Client: The target is a bacterial metal-dependent hydrolase: MDKRYPIGNFDYEKDHDLNDTEMYIKQIKELPSKVRVLVSELSEEQLNTPYRENGWSPVQVIHHLGDSHLNSLCRFKLAMTEENPTIRPYNEAAWAVLGDYELMSVEEGLNFLEAVHLKWIAIFKTIKKDDWKRTFQHPESGINYKLINALAMYAWHGNHHLAHIELVR

The starting minibinder is: MSSSRRRSGWSPEDRKAARAFARRFARALEESDSDGRKPLFAEFKRYSKELKEVIVEVFQEEAGDDVDDYHFVLGMAAAQ

A model of the two together, with the target as the first chain:
Amino acid sequence: MDKRYPIGNFDYEKDHDLNDTEMYIKQIKELPSKVRVLVSELSEEQLNTPYRENGWSPVQVIHHLGDSHLNSLCRFKLAMTEENPTIRPYNEAAWAVLGDYELMSVEEGLNFLEAVHLKWIAIFKTIKKDDWKRTFQHPESGINYKLINALAMYAWHGNHHLAHIELVR
Amino acid sequence: MSSSRRRSGWSPEDRKAARAFARRFARALEESDSDGRKPLFAEFKRYSKELKEVIVEVFQEEAGDDVDDYHFVLGMAAAQ
């Protein structure tokens, strides 16, 4: 098993079906509580142990999920209010070494993730069938992301990092 | 089906070329700005679909878990 991709790769070839939106939304909605339950089972040592050599610890994964999904929340709102807006990519590794990753407690990190997901899910529930085809654009590649594909990617992304935390048990 | 079901069918030459590109891209993520990375995306788009798929697979091996956004961008570009 490749520890970097413990649940395998996201299926980029699949044209994600609008009928699957409720399944993806459910996965995203359930992620923070799954992370909290798993983290409650870890020792302090495990919480600070990388899941692989040169990987992230569970503490870093919790904060990364918050950062990544906050960025995605903004991208969804931009796509709902503008026509194919260009998003700003960010340096995930550089963010993971900022002071908030050390100064915030695990509980504060979990609370932040839960709050991001509450607001994110509220937006998803207002997106109508035709609006799931709306896009945002990555500035460097010029690739347009349909919101349905982004939804599927982030459902996978949450489970991907949940599995990283599982690996330290 | 994940891209992993295709890895045994890829030629050694495709895998070598893919790793060379993946290393260049991973290095550009660390050392270049957005303008420095755009030519690599232009180069990537010109490759065959098969080579793009190998690049996405080996990029996971070269770049690791701290480049989620760019892995997504490459994967989406390969699927188009």

Consultant: Nothing here is measured; every structure and every effect on binding is a computed prediction.

Client: What does p.Gly75Lys do to the binder?

Consultant: It is predicted to weaken binding. Gly75, in helix 5, only grazes target Tyr12, whereas lysine rests against that ring and hydrogen-bonds to target Asn9. However, the binder shifts, and its Asp68 loses hydrogen bonds to target His64 and His157. Making room for the long side chain seems to cost more than it gains, so glycine stays.

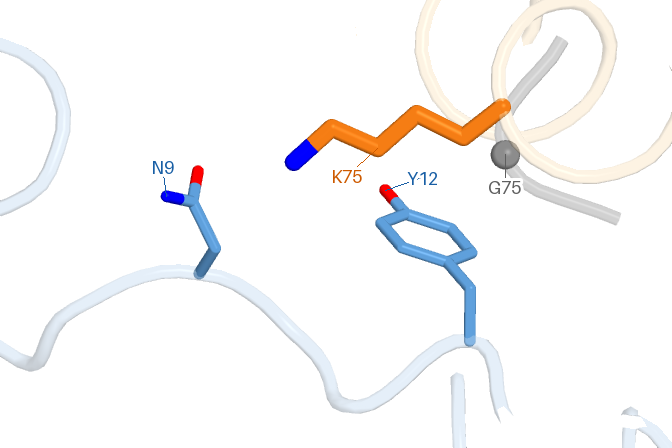
The site of p.Gly75Lys, with the old residue in gray, the new one in orange, and target Asn9 and Tyr12 in blue. In every panel, a dashed line is a polar contact in that particular model; the description keeps to bonds found in a majority of the models.

Client: How about p.Gln60Glu, in helix 4?

Consultant: This variant comes out behind in the prediction. Both side chains lie against target Tyr5, but glutamate loses the hydrogen bond to target Asn9 and a backbone hydrogen bond to target Arg4. Glutamine's amide can donate a hydrogen bond and a carboxylate cannot, which may explain the preference.

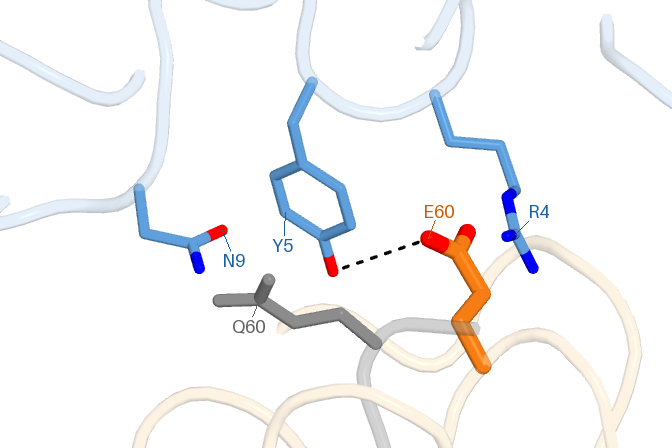
The mutation p.Gln60Glu beside target Arg4, Tyr5 and Asn9.

Client: And p.Met1Tyr together with p.Glu53His?

Consultant: Predicted affinity is about the same, and neither is kept. Binder Met1 has no stable contact, and tyrosine there only brushes target Glu13. In helix 4, His53 replaces a like-charge pairing with that same glutamate by a hydrogen bond. That looks favorable, so the contacts leave the lack of gain unexplained.

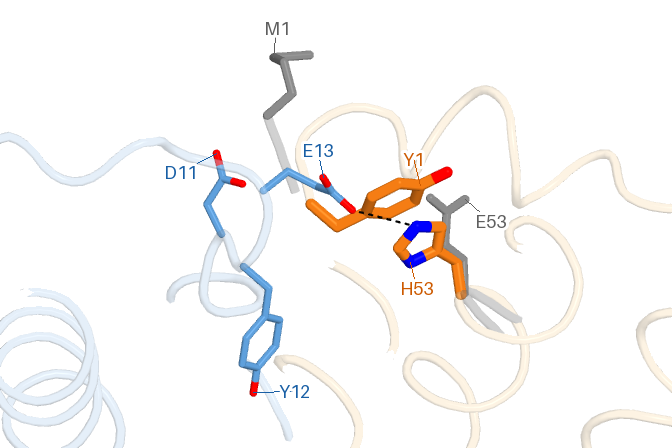
The mutations p.Met1Tyr and p.Glu53His near target Asp11, Tyr12 and Glu13, with the old binder overlaid on the new pose.

Client: What happens with p.Asp69Glu and p.Ala77Phe, both in helix 5?

Consultant: Predicted affinity is far lower. In the parent sequence, Asp69 forms a salt bridge with target Arg75, and Ala77 sits against target Ile143. The variant cannot be placed reliably on the target, so its contacts are unknown. A bulky ring might crowd the space alanine occupies, but this pair alone cannot assign the blame.

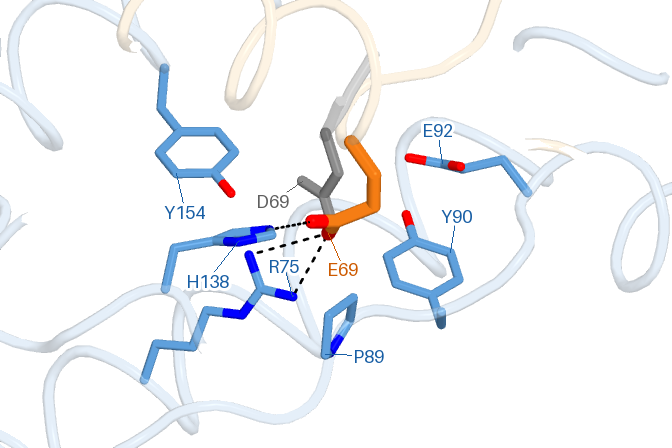
The mutation p.Asp69Glu among target Arg75, Pro89, Glu92 and His138.

Client: What about p.Asp66Gly, in the loop before helix 5?

Consultant: It comes out ahead in the prediction and enters the parent sequence. Asp66 leans on target Trp56, while glycine only skims target Trp56, Glu92 and Ala93. The neighboring binder Asp65 now settles against that tryptophan and hydrogen-bonds to its backbone. Glycine's flexibility plausibly lets the loop fit more closely.

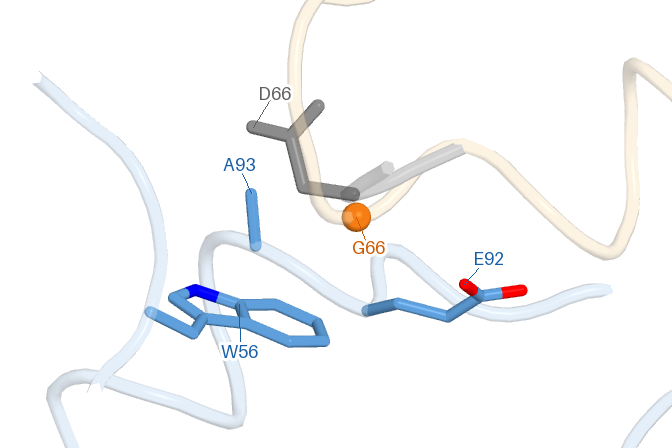
The mutation p.Asp66Gly with target Trp56, Glu92 and Ala93.

Client: How do p.Tyr70His and p.Phe72Leu fare together?

Consultant: This helix 5 pair is expected to hurt. His70 keeps tyrosine's hydrogen bond to target Glu140 but gives up packing against target Pro89 and His138. Leu72 retains target Met153 and Trp156 and touches Tyr12, but no longer reaches His157. Although binder Asp69 gains a hydrogen bond to target His138, the smaller side chains probably fill the surface less well. Either mutation could be responsible.

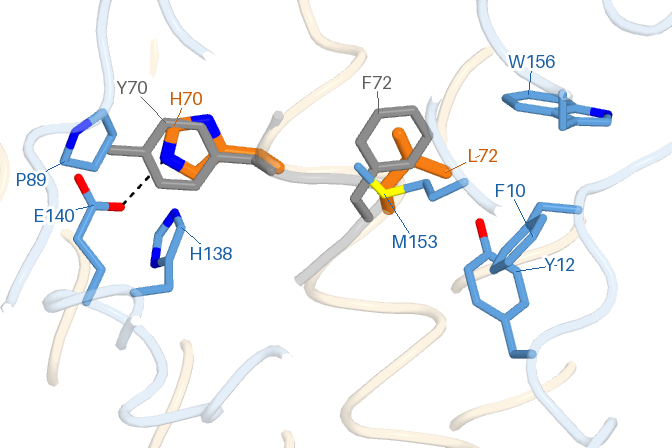
The mutations p.Tyr70His and p.Phe72Leu amid target Tyr12, Pro89, His138, Glu140, Met153 and Trp156.

Client: And p.Asp69Ile with p.Tyr70Ser?

Consultant: That variant is far inferior by the score, and no trustworthy bound arrangement emerges. Isoleucine cannot reproduce the salt bridge from binder Asp69 to target Arg75, and serine lacks the ring that covers target Pro89, His138 and Glu140. Losing charge and packing together may remove too much support from helix 5.

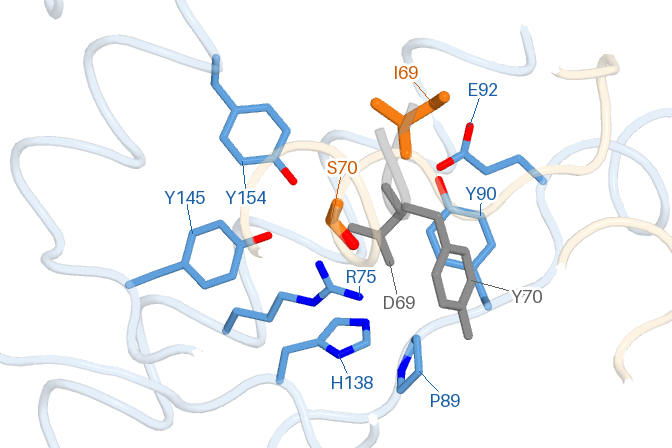
The mutations p.Asp69Ile and p.Tyr70Ser, overlaid on the earlier design's pose, near target Arg75, Pro89, Glu92 and His138.

Client: What does p.Met76Ser do in that helix?

Consultant: The prediction is essentially unchanged, so methionine stays. It nestles among target Tyr12, Tyr145, Asn149 and Met153, whereas serine makes only glancing contacts. Meanwhile, binder His71 trades packing against target Tyr5 for packing and a hydrogen bond with target Tyr12, which may compensate.

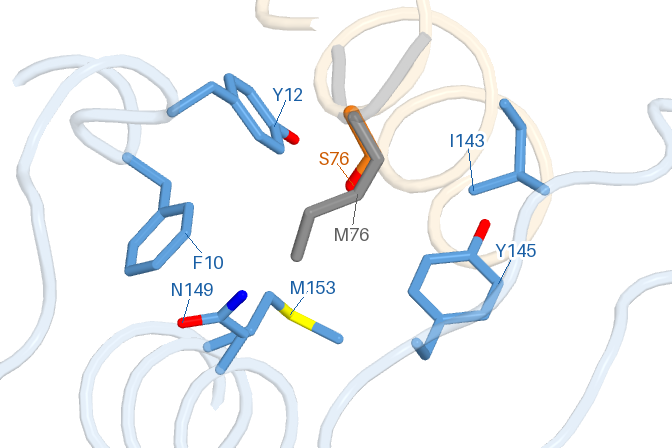
The mutation p.Met76Ser with target Tyr12, Ile143, Tyr145, Asn149 and Met153.

Client: And p.Asp68Leu, at the start of helix 5?

Consultant: Predicted affinity is lower. Aspartate hydrogen-bonds to target His64, His157 and His161. Leucine keeps the backbone hydrogen bond to target Glu92 and lies against target Trp156 and His157, but its side chain cannot form hydrogen bonds. This histidine cluster appears to prefer a carboxylate, even with an acidic target residue close by.

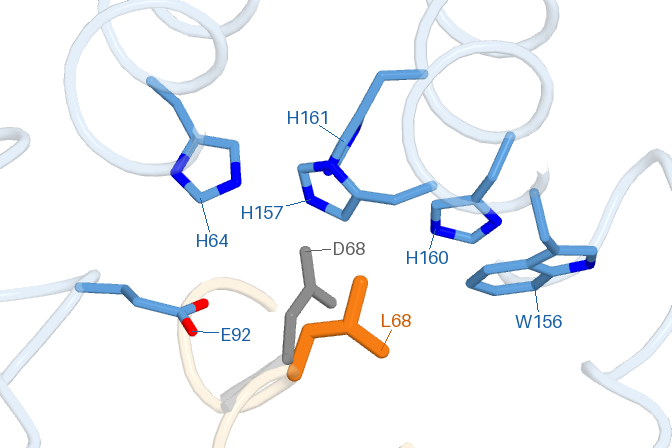
The mutation p.Asp68Leu facing target His64, Glu92, Trp156, His157 and His161.

Client: What about p.Glu53Trp combined with p.Asp69Glu?

Consultant: The pair is predicted to strengthen binding, and both join the parent sequence. Trp53 removes a negative charge beside target Glu13 and spreads over that residue and Tyr12. Glu69 preserves the salt bridge to target Arg75 and, being longer, also meets target Pro89 and His138. These gains apparently outweigh losing binder Lys49's salt bridge to target Glu13, though neither mutation can be credited alone. Since Glu69 is tolerated here, Phe77 becomes the likelier cause of the earlier large drop.

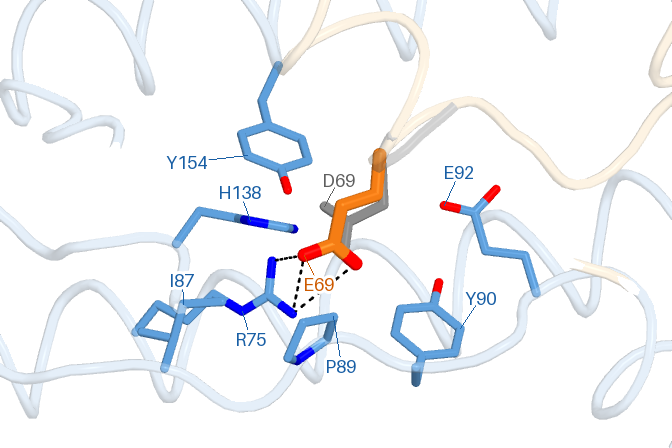
The mutation p.Asp69Glu surrounded by target Arg75, Ile87, Pro89, Glu92 and His138.

Client: How does p.Ser3Ala fare?

Consultant: It is level with the parent sequence by the score and is not retained. This helix 1 serine has no lasting contact, and alanine scarcely reaches target Glu13, so there seems little to gain or lose.

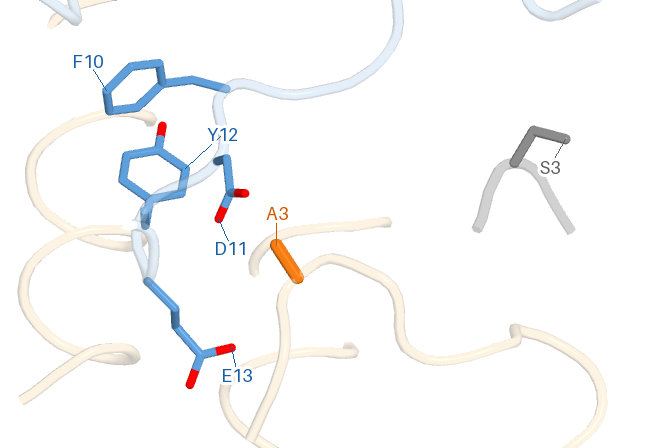
The mutation p.Ser3Ala with target Phe10, Asp11, Tyr12 and Glu13, the old binder superimposed on the new pose.

Client: And p.Ala63Ser, in helix 4?

Consultant: Predicted affinity hardly moves, and alanine remains. It has no consistent target partner, and serine only brushes target Arg4 and Arg52, while binder Val73 loses packing against target Tyr145. The added hydroxyl finds no hydrogen bond across the interface.

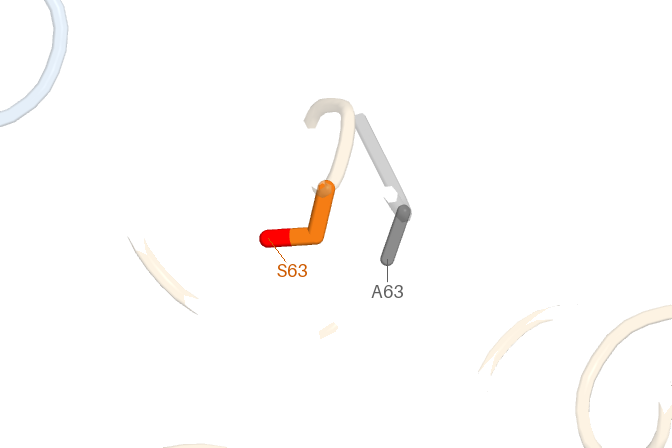
The site of p.Ala63Ser, with no target residue near enough to be drawn.

Client: What comes of p.Leu29Val plus p.Arg37Tyr?

Consultant: Together they are expected to hurt. Position 29, in helix 2, just grazes target Asn91 either way. In helix 3, Tyr37 still touches target Glu140 but loses arginine's salt bridge to it. Binder Ser34 also loses its hydrogen bond to that glutamate, and binder Phe41 its packing there. The missing positive charge is the likelier cause, although it is not tested alone.

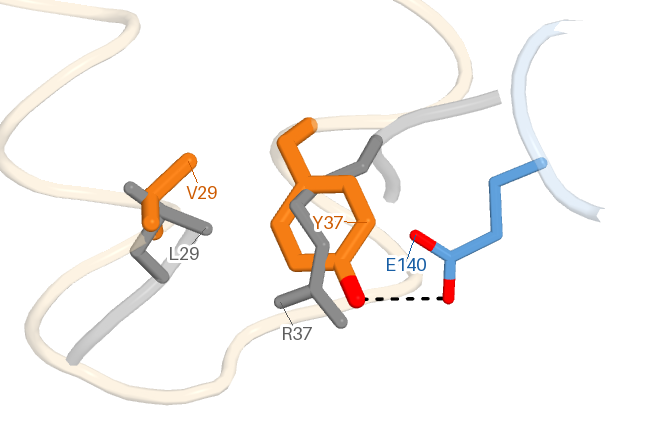
The mutations p.Leu29Val and p.Arg37Tyr, shown with target Glu140.

Client: How about p.Val73Glu with p.Ala77Val, in helix 5?

Consultant: This variant is superior by the score and becomes the parent sequence. Val73 lies against target His138, Ile143 and Tyr145. Glutamate keeps the packing against both rings and hydrogen-bonds to target Ser141 and Tyr145, whose hydroxyls should suit a carboxylate. Val77 offers target Ile143 a little more nonpolar surface than alanine does. Binder Glu69 and His71 also gain hydrogen bonds to target His138 and Tyr12, respectively. The two mutations' contributions cannot be separated.

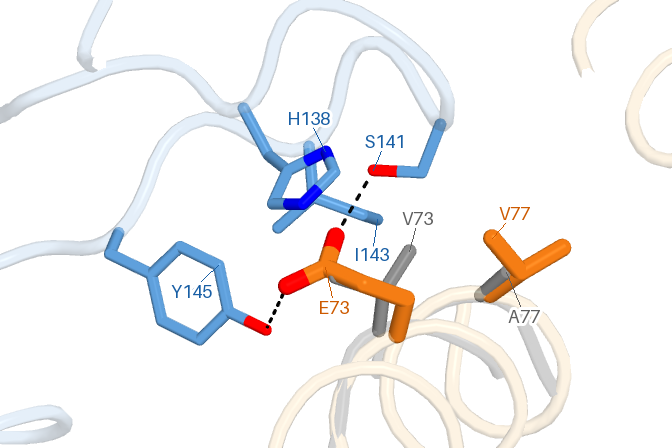
The mutations p.Val73Glu and p.Ala77Val against target His138, Ser141, Ile143 and Tyr145.

Client: And p.Phe41Asn with p.Lys45Met, in helix 3?

Consultant: They come out far behind in the prediction. Phe41 covers target Glu140 and Ser141, while asparagine reaches only the glutamate. Met45 cannot make lysine's hydrogen bond to the backbone of target Ser141. Binder Ser34 and Lys38 lose their hold on target Glu140 too, suggesting that helix 3 loosens more than a new hydrogen bond from binder Glu73 to target His138 can offset.

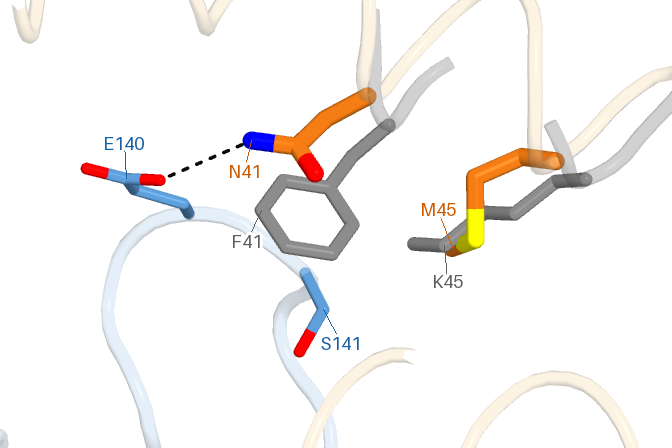
The mutations p.Phe41Asn and p.Lys45Met next to target Glu140 and Ser141.

Client: Which design is best overall?

Consultant: The one carrying p.Glu53Trp, p.Asp66Gly, p.Asp69Glu, p.Val73Glu and p.Ala77Val. It comes out far ahead of the start in the prediction, with a confidently modelled interface. Its sequence is: MSSSRRRSGWSPEDRKAARAFARRFARALEESDSDGRKPLFAEFKRYSKELKWVIVEVFQEEAGDGVDEYHFELGMVAAQ

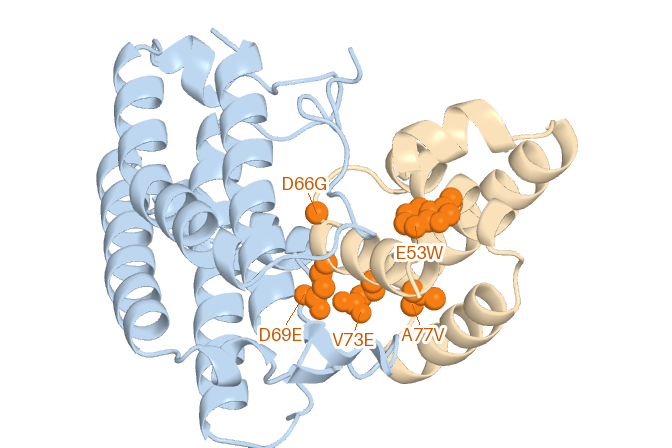
The whole final complex, with the target in pale blue, the binder in pale orange, and side chains that differ from the start as orange spheres.

Client: So what does this target want from a binder?

Consultant: The predictions favor a helix 5 with well-placed acids: Asp68 at the target's histidine cluster, Glu69 at target Arg75, and Glu73 at target Ser141 and Tyr145. Around these they favor aromatic Tyr70 and Phe72, and a modest nonpolar side chain at 77 against target Ile143. On helix 3, they favor keeping positive Arg37 and Lys45 and aromatic Phe41 around target Glu140 and Ser141. Elsewhere on the binder, the preferred choices are tryptophan at 53, an amide at 60 and a flexible glycine at 66, while positions 3, 63 and 76 tolerate the substitutions tried.

They argue against lysine at 75, probably against a large ring at 77, and against trading established hydrogen bonds or salt bridges for nonpolar contact. Preferences drawn from paired mutations are less certain than those from single ones.